Side-chain swaps in a nanobody against a DUF1318 domain-containing protein

The target was a DUF1318 domain-containing protein from Robiginitomaculum sp.

Target sequence: MMKLATKFTSAVLALSLSVGGFALSASYASVAMAQTTSSKAIVDQAKTDNLVGERIDGYLALVNANAPAHVQAAVNEINIRRKSVYTKLARSGGTEVAVIARLSGEKLIAKAAPSTKIMGDDGVWRTR

Starting nanobody sequence, numbered sequentially rather than by an antibody scheme: EVQLVESGGGLVQAGGSLRLSCVASGITVSTHIMAWYRQPPGNERDWVATIYKKVILDADSVKGRFTVSRDNAKNTLYLQMNSLEPEDTATYYCWDKNSKIWGQGTLVTVSS

Computed backbone of the complex, before any changes:
Amino acid sequence: MMKLATKFTSAVLALSLSVGGFALSASYASVAMAQTTSSKAIVDQAKTDNLVGERIDGYLALVNANAPAHVQAAVNEINIRRKSVYTKLARSGGTEVAVIARLSGEKLIAKAAPSTKIMGDDGVWRTR
Amino acid sequence: EVQLVESGGGLVQAGGSLRLSCVASGITVSTHIMAWYRQPPGNERDWVATIYKKVILDADSVKGRFTVSRDNAKNTLYLQMNSLEPEDTATYYCWDKNSKIWGQGTLVTVSS
């Protein structure tokens, strides 16, 4: 079965293609854009589902090792972006990446929703 | 003995500005992770901003309005508060993360 692209964002495809199609190919760009913006949304939902938490060292982690692959991919993508930000701040601030990551982790935990899983220095997950 | 003494609190109208000071003794503020916290009446203590070396982190609720700085020669930490809102009403505390010592606090009241 062809991958369903349910957004009908192009009148050109609705007019120029056969009536028998769902115009599914016209929405492929919309699905790709949703995927590129969805790593934060995937992680936000996964935090609500207690699949992902915030570590005090500044990075996301899976609470359960058996999380779906797309959740792990979203966590990895966001952690790469976080490391890039921490590296730039550490360079400009004259300190180490780990120090910036730790201070940022403390801020992220402090602002996290009350149900969020967090991990402190002891490596144990707790609910905020 | 580590001591942190806050000053500069008071009553200010909404939209106004105020600068808080925290004079430290027994530590060197330029080598410590220093922070401002605030405790609104009847609420828990909330983080405001942290300064360490050239790095500043601040809470989203104060970003763009509050500026933390320090004067190393005076061993003093500052919090410049602009565009004050009634929700900024709180006792403001200076904190040294390295020694885990709090100041006694200074009260800021923002009237509408």

All structures and binding effects described here are computed estimates that only experiments could confirm.

The first candidate carried K97R in CDR3 and was predicted to bind more loosely than the starting nanobody. Arginine retains the positive charge of lysine and offers more hydrogen-bond donors, but neither version could be placed reliably on the target, so contacts could not explain the difference. The starting sequence remained the template, meaning the best design so far, on which each candidate was built.

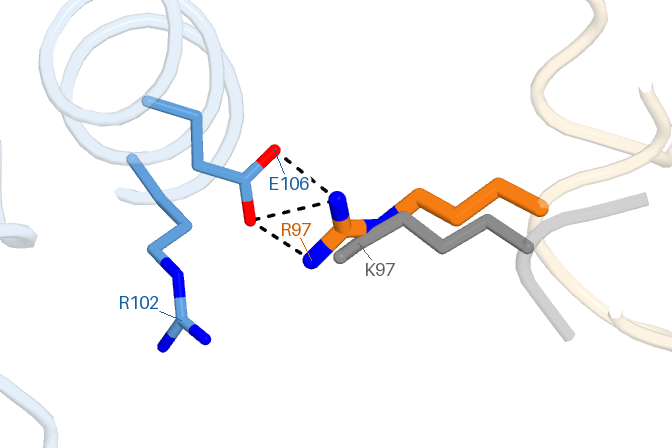
The K97R swap near target R102 and E106, with the old side chain in gray, the new one in orange and target residues in blue. In every panel, a dashed line is a polar contact in that particular model; the description keeps to bonds found in a majority of the models.

The V55M variant, altered in CDR2, was modelled as a weaker binder than the template. Methionine is longer and more flexible than valine, but the binding position was uncertain with either residue and gave no structural reason for the result. The swap was dropped.

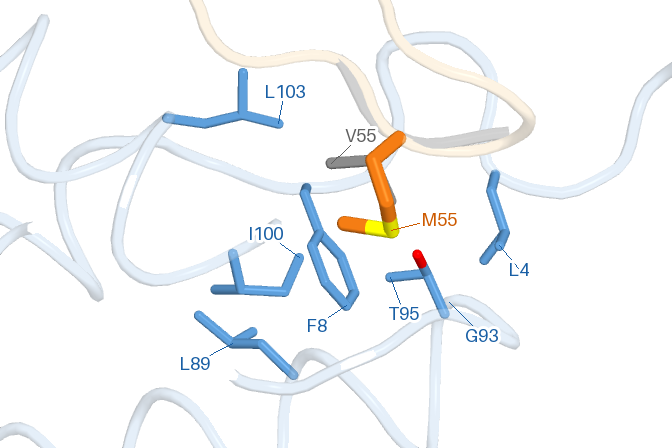
The V55M swap, with the old binder laid onto the new pose, shown with target residues including G93, T95, I100 and L103.

With L57M, also in CDR2, the binder's predicted hold on the target was stronger. The nanobody now adopted a well-defined position, with its M57 lying against L103 and S104 on a target helix. The unbranched methionine may have fitted this surface more easily than leucine, although the earlier model was too uncertain for a direct comparison. This candidate became the template.

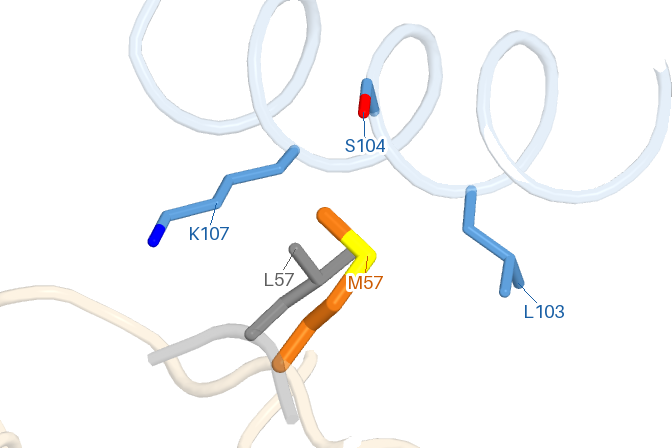
The L57M swap beside target L103, S104 and K107.

T50N in CDR2, compared with the template, was predicted to enhance affinity greatly. Threonine had only rested against target L103. Asparagine kept that contact and added hydrogen bonds to the L103 backbone and to target E106. The binder's framework residue W47 also came to lie against E106 and hydrogen bond with it, while binder K97 lost its salt bridge to the same glutamate. The longer reach of the amide probably allowed a polar network that outweighed this loss. T50N was carried forward alongside L57M.

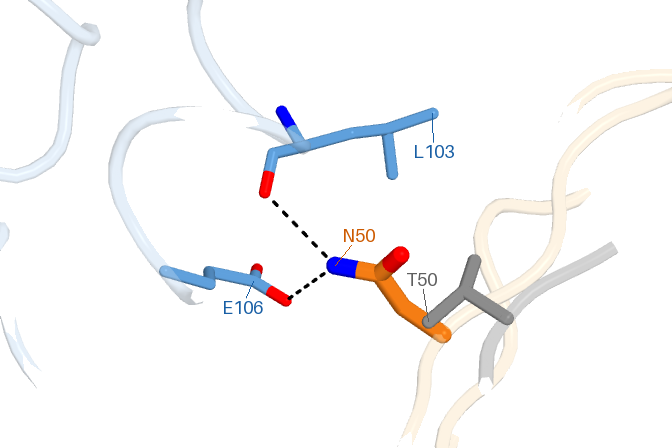
The T50N swap beside target L103 and E106.

The CDR2 swap Y52W appeared to hurt predicted binding severely. Tyrosine had covered target T95, in a loop, together with V99 and L103 on the adjoining helix. With tryptophan, the nanobody no longer had a dependable placement. The larger double ring may not have fitted the space that tyrosine occupied, and Y52 was kept.

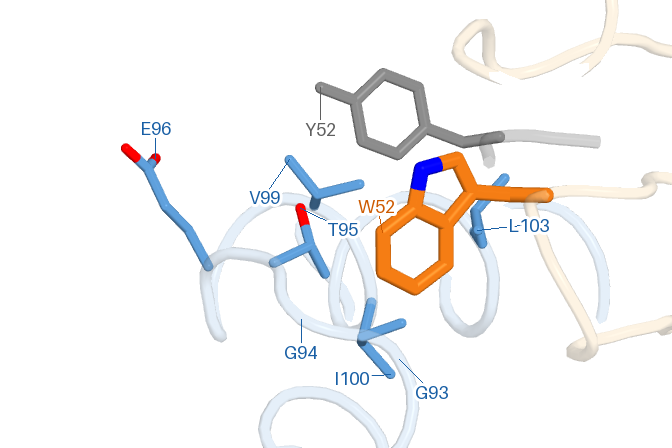
The Y52W swap among target residues including T95, V99, I100 and L103.

Candidate V55S was computed to bind more loosely than the template. The binder's valine had sat against the hydrophobic side chains of target I100 and L103, whereas serine only grazed these and the nearby G93 and T95. A small polar residue probably left this nonpolar patch poorly covered. The template was unchanged.

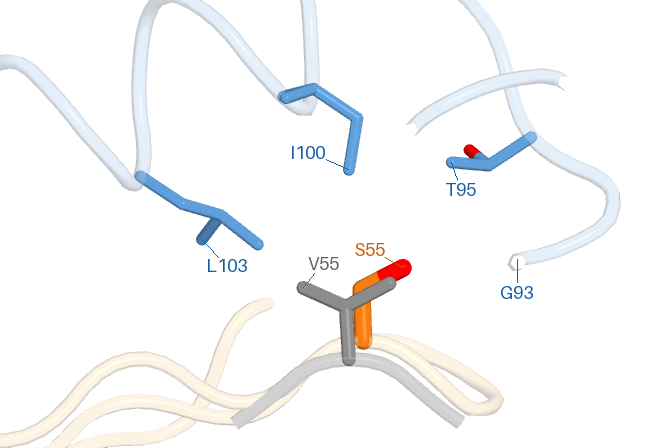
The V55S swap near target G93, T95, I100 and L103.

The N50W variant was predicted to be by far the weaker binder of it and the template. Asparagine had hydrogen bonded to target E106 and the L103 backbone, and once tryptophan replaced it no convincing binding position emerged. A bulky indole was unlikely to reproduce those bonds and may have crowded the helix. The swap was discarded.

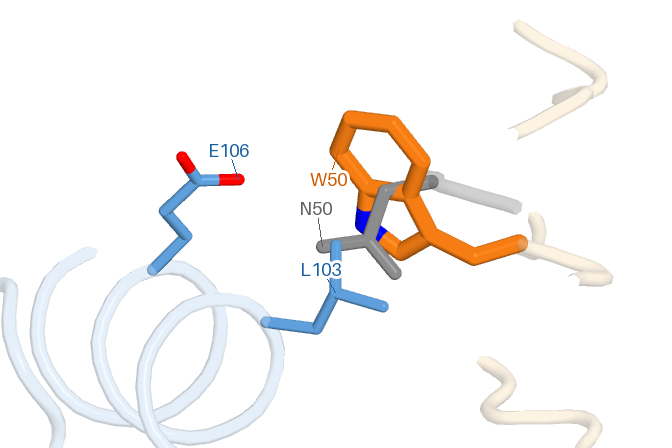
The N50W swap near target L103 and E106.

With N50T and Y52H together, the binder's modelled hold was much weaker. The restored threonine still touched target L103 but made none of the asparagine's hydrogen bonds, and binder W47 lost its bond to E106. Histidine at 52 kept contact with target T95 and V99 and gained a hydrogen bond to T95, but both it and binder V55 came away from L103. Because N50T undid a large earlier gain, it could account for much of the decline, leaving the effect of Y52H unclear. Neither swap was kept.

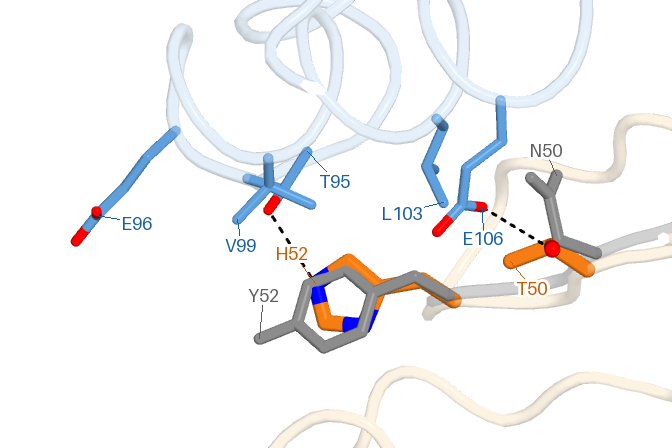
The Y52H and N50T swaps with target T95, E96, V99, L103 and E106.

D58W in CDR2 was predicted to leave affinity about the same as in the template. Aspartate had hydrogen bonded to target K107 through its own backbone, while tryptophan only brushed that lysine. The loss of both the bond and the negative charge had little net effect, suggesting that this position contributed little. With no gain, D58 stayed.

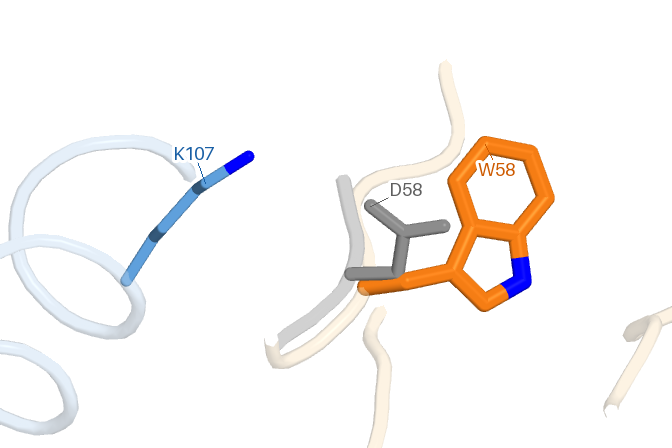
The D58W swap beside target K107.

I33F, in CDR1, seemed to harm binding in the predictions. Isoleucine had made only light contact with target V99 and L103, whereas phenylalanine pressed against R102, L103 and E106. The added contact therefore did not explain the result, although the ring may have sat awkwardly beside the charged residues. The swap was not adopted.

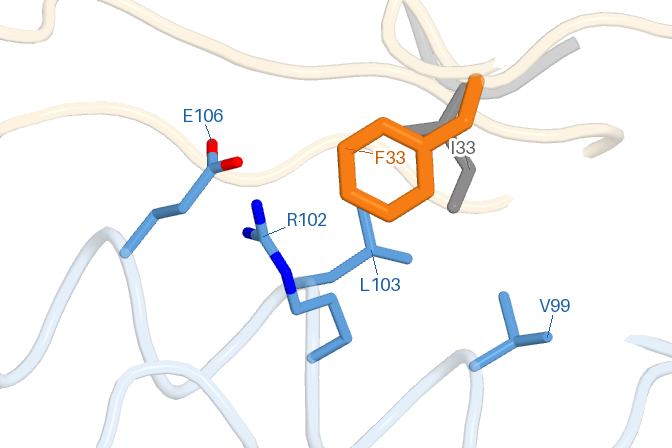
The I33F swap with target V99, R102, L103 and E106.

The candidate combining K53T and V55M in CDR2 was predicted to bind more loosely than the template. Binder K53 had hydrogen bonded to the backbone of target G94, and the shorter threonine made no lasting contact. Methionine at 55 stayed against target I100 but lost L103, while binder N50 settled more closely against E106. Either loss could have mattered. V55M had also fared worse alone, but in a poorly defined complex, so the blame could not be divided. Both swaps were dropped.

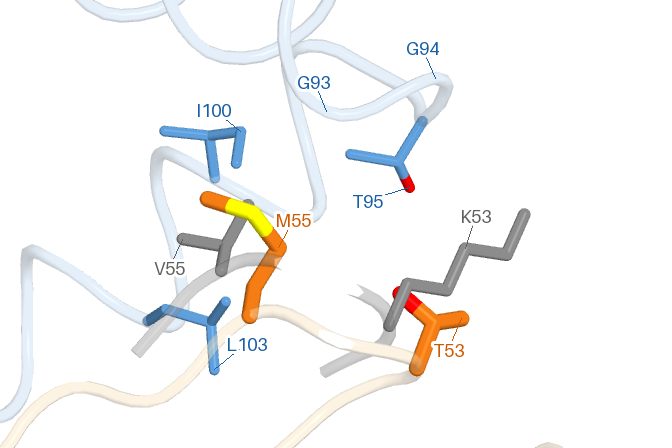
The V55M and K53T swaps near target G93, G94, T95, I100 and L103.

The I33L variant was modelled as a weaker binder than the template. Leucine lay firmly against target L103, which isoleucine had only skimmed along with V99. As with phenylalanine, closer contact brought no benefit, and the contacts offered no clear cause. Leucine and isoleucine are the same size, so side-chain shape may have mattered here. I33 was retained.

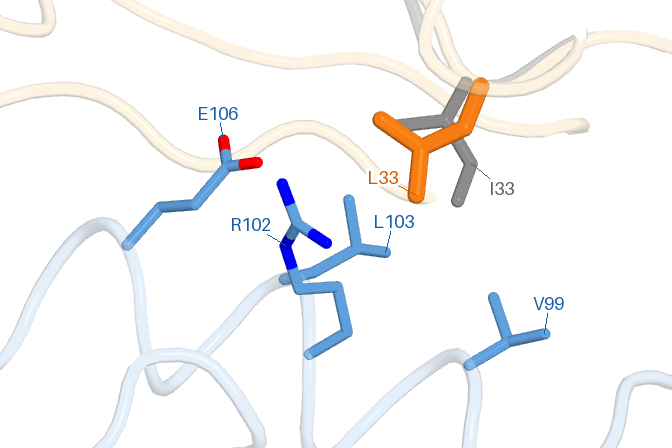
The I33L swap with target V99, R102, L103 and E106.

In the N50V variant, the binder's computed hold was weaker. Valine cannot form side-chain hydrogen bonds, and it made only a glancing contact with target L103. The nanobody shifted, bringing its M57 against target I100 and restoring the salt bridge from its K97 to E106. Binder W47, however, lost its hydrogen bond to E106 and its contact with both E106 and A110. The new contacts apparently did not replace the network around asparagine, and N50 was kept.

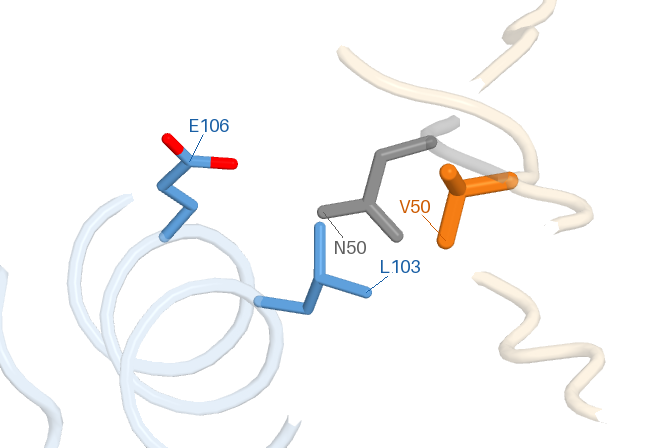
The N50V swap near target L103 and E106.

D58N, compared with the template, was predicted to roughly preserve affinity. Asparagine kept the backbone hydrogen bond to target K107, as might be expected for a bond that did not involve the binder's side chain. Together with D58W, this suggested that a negative charge at 58 was dispensable. The template stayed as it was.

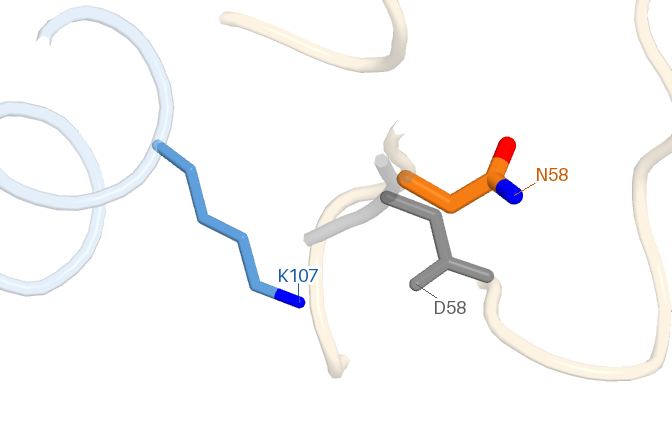
The D58N swap beside target K107.

K54Y in CDR2 appeared to hurt predicted binding. Lysine had made marginal contact with target G93, and tyrosine found no stable partner on the target. So small a change in contact did not readily explain the decline, which might instead have reflected the lost charge or an effect on the binder's loop. The swap was set aside.

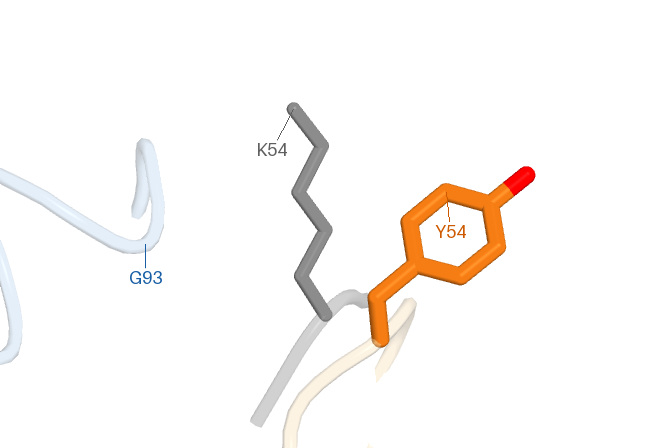
The K54Y swap near target G93.

The candidate pairing H32N in CDR1 with N50T was predicted to bind far more loosely than the template. Binder H32 had no persistent contact with the target, whereas N50 had supplied hydrogen bonds to E106 and the L103 backbone. The variant could not be positioned with any certainty. Removing N50 was a likely cause, but earlier designs with T50 had held a defined position, so H32N may have contributed indirectly. Neither swap was carried forward.

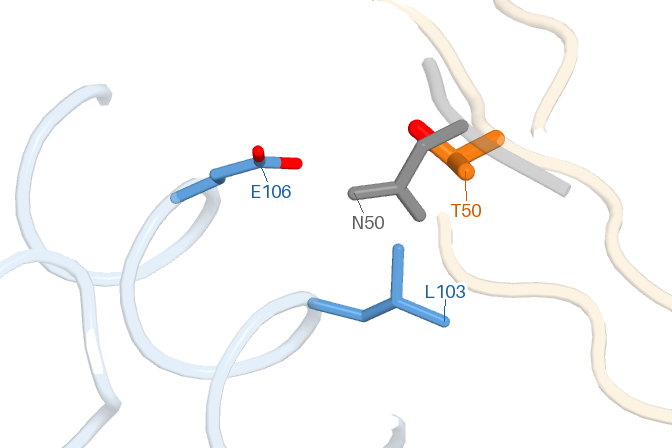
The N50T swap near target L103 and E106.

The I33V variant was computed to be a much weaker binder than the template. Isoleucine had touched target V99 and L103 only lightly, yet shortening it by one carbon left the complex without a reliable arrangement. Those slight contacts did not explain so large an effect. Since larger, smaller and differently branched residues had all fared worse, isoleucine may have helped to support the binder's own surface. It remained in the template.

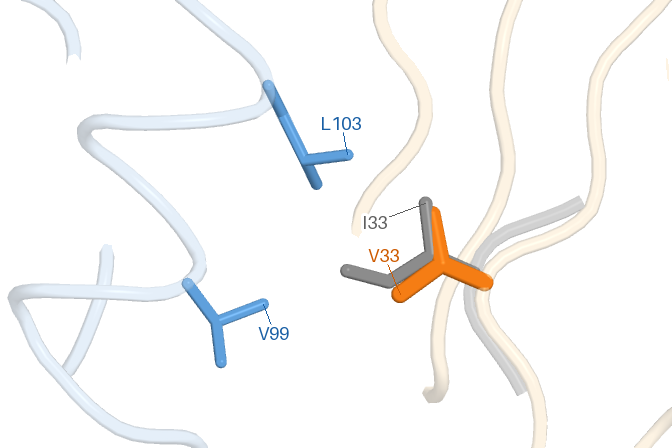
The I33V swap near target V99 and L103.

With M34L in CDR1 and K97R in CDR3, the binder's predicted hold was much stronger. Position 34 made no sustained target contact as either methionine or leucine. Binder K97 had lain against target R102, placing like charges close together. Arginine lay against target I56 and R102, hydrogen bonded to the backbone of each, and formed salt bridges with E106 on the helix and D121 in a loop. Binder I33 also gained contact with R102, and N50 with more of E106.

The broad guanidinium group offered a plausible explanation, since it can engage several acceptors at once. However, K97R alone had been unfavorable in the starting sequence, and M34L was never tested separately. Arginine may have needed the positioning provided by M57 and N50, the neighboring change at 34, or both. The two swaps were kept together.

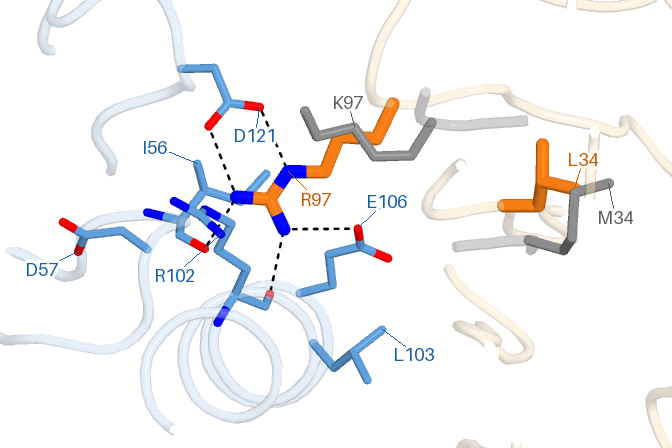
The K97R and M34L swaps, shown with target I56, D57, R102, L103, E106 and D121.

This candidate was the best design overall. It carried M34L, T50N, L57M and K97R, had a confidently modelled interface, and was predicted to bind far better than the starting nanobody.

Final nanobody sequence: EVQLVESGGGLVQAGGSLRLSCVASGITVSTHILAWYRQPPGNERDWVANIYKKVIMDADSVKGRFTVSRDNAKNTLYLQMNSLEPEDTATYYCWDRNSKIWGQGTLVTVSS

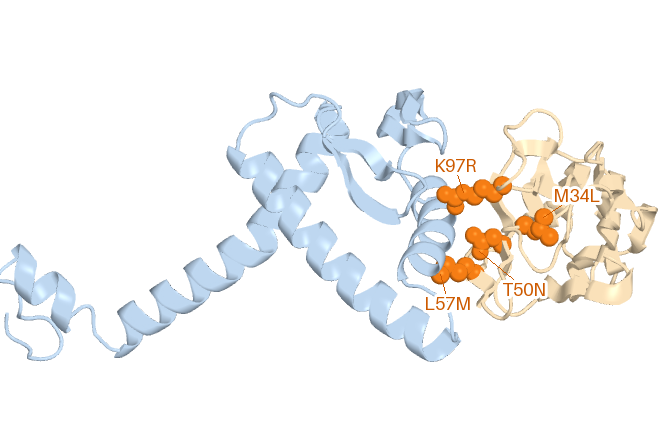
The whole final complex, with the target in pale blue, the binder in pale orange and the side chains that differ from the start as orange spheres.

Overall, the predictions favored a binder that covered the target's helical surface from V99 to K111, with nonpolar contact around L103 and polar bonds around E106. On the nonpolar side, they favored tyrosine at binder position 52 against target V99 and L103, compact hydrophobic valine at 55 against G93, I100 and L103, and flexible methionine at 57 against L103 and S104. On the polar side, they favored asparagine at 50, bonded to E106 and the L103 backbone, supported by framework W47 against E106, K107 and A110. In that setting, and together with L34, arginine at 97 linked the helix to the target's loops at I56 and D121. Binder D60 formed salt bridges with target K107 and K111, while binder K63 placed a like charge near K107, but neither was varied.

The predictions argued against tryptophan at 50 or 52, threonine or valine at 50, and serine or methionine at 55. They also favored keeping I33 and K54 despite their modest contacts, whereas position 58 tolerated both replacements tried. Added bulk or contact alone was not enough, and the modelled gains came with side chains that appeared to suit the shape of the L103 patch or to satisfy the polar groups around E106.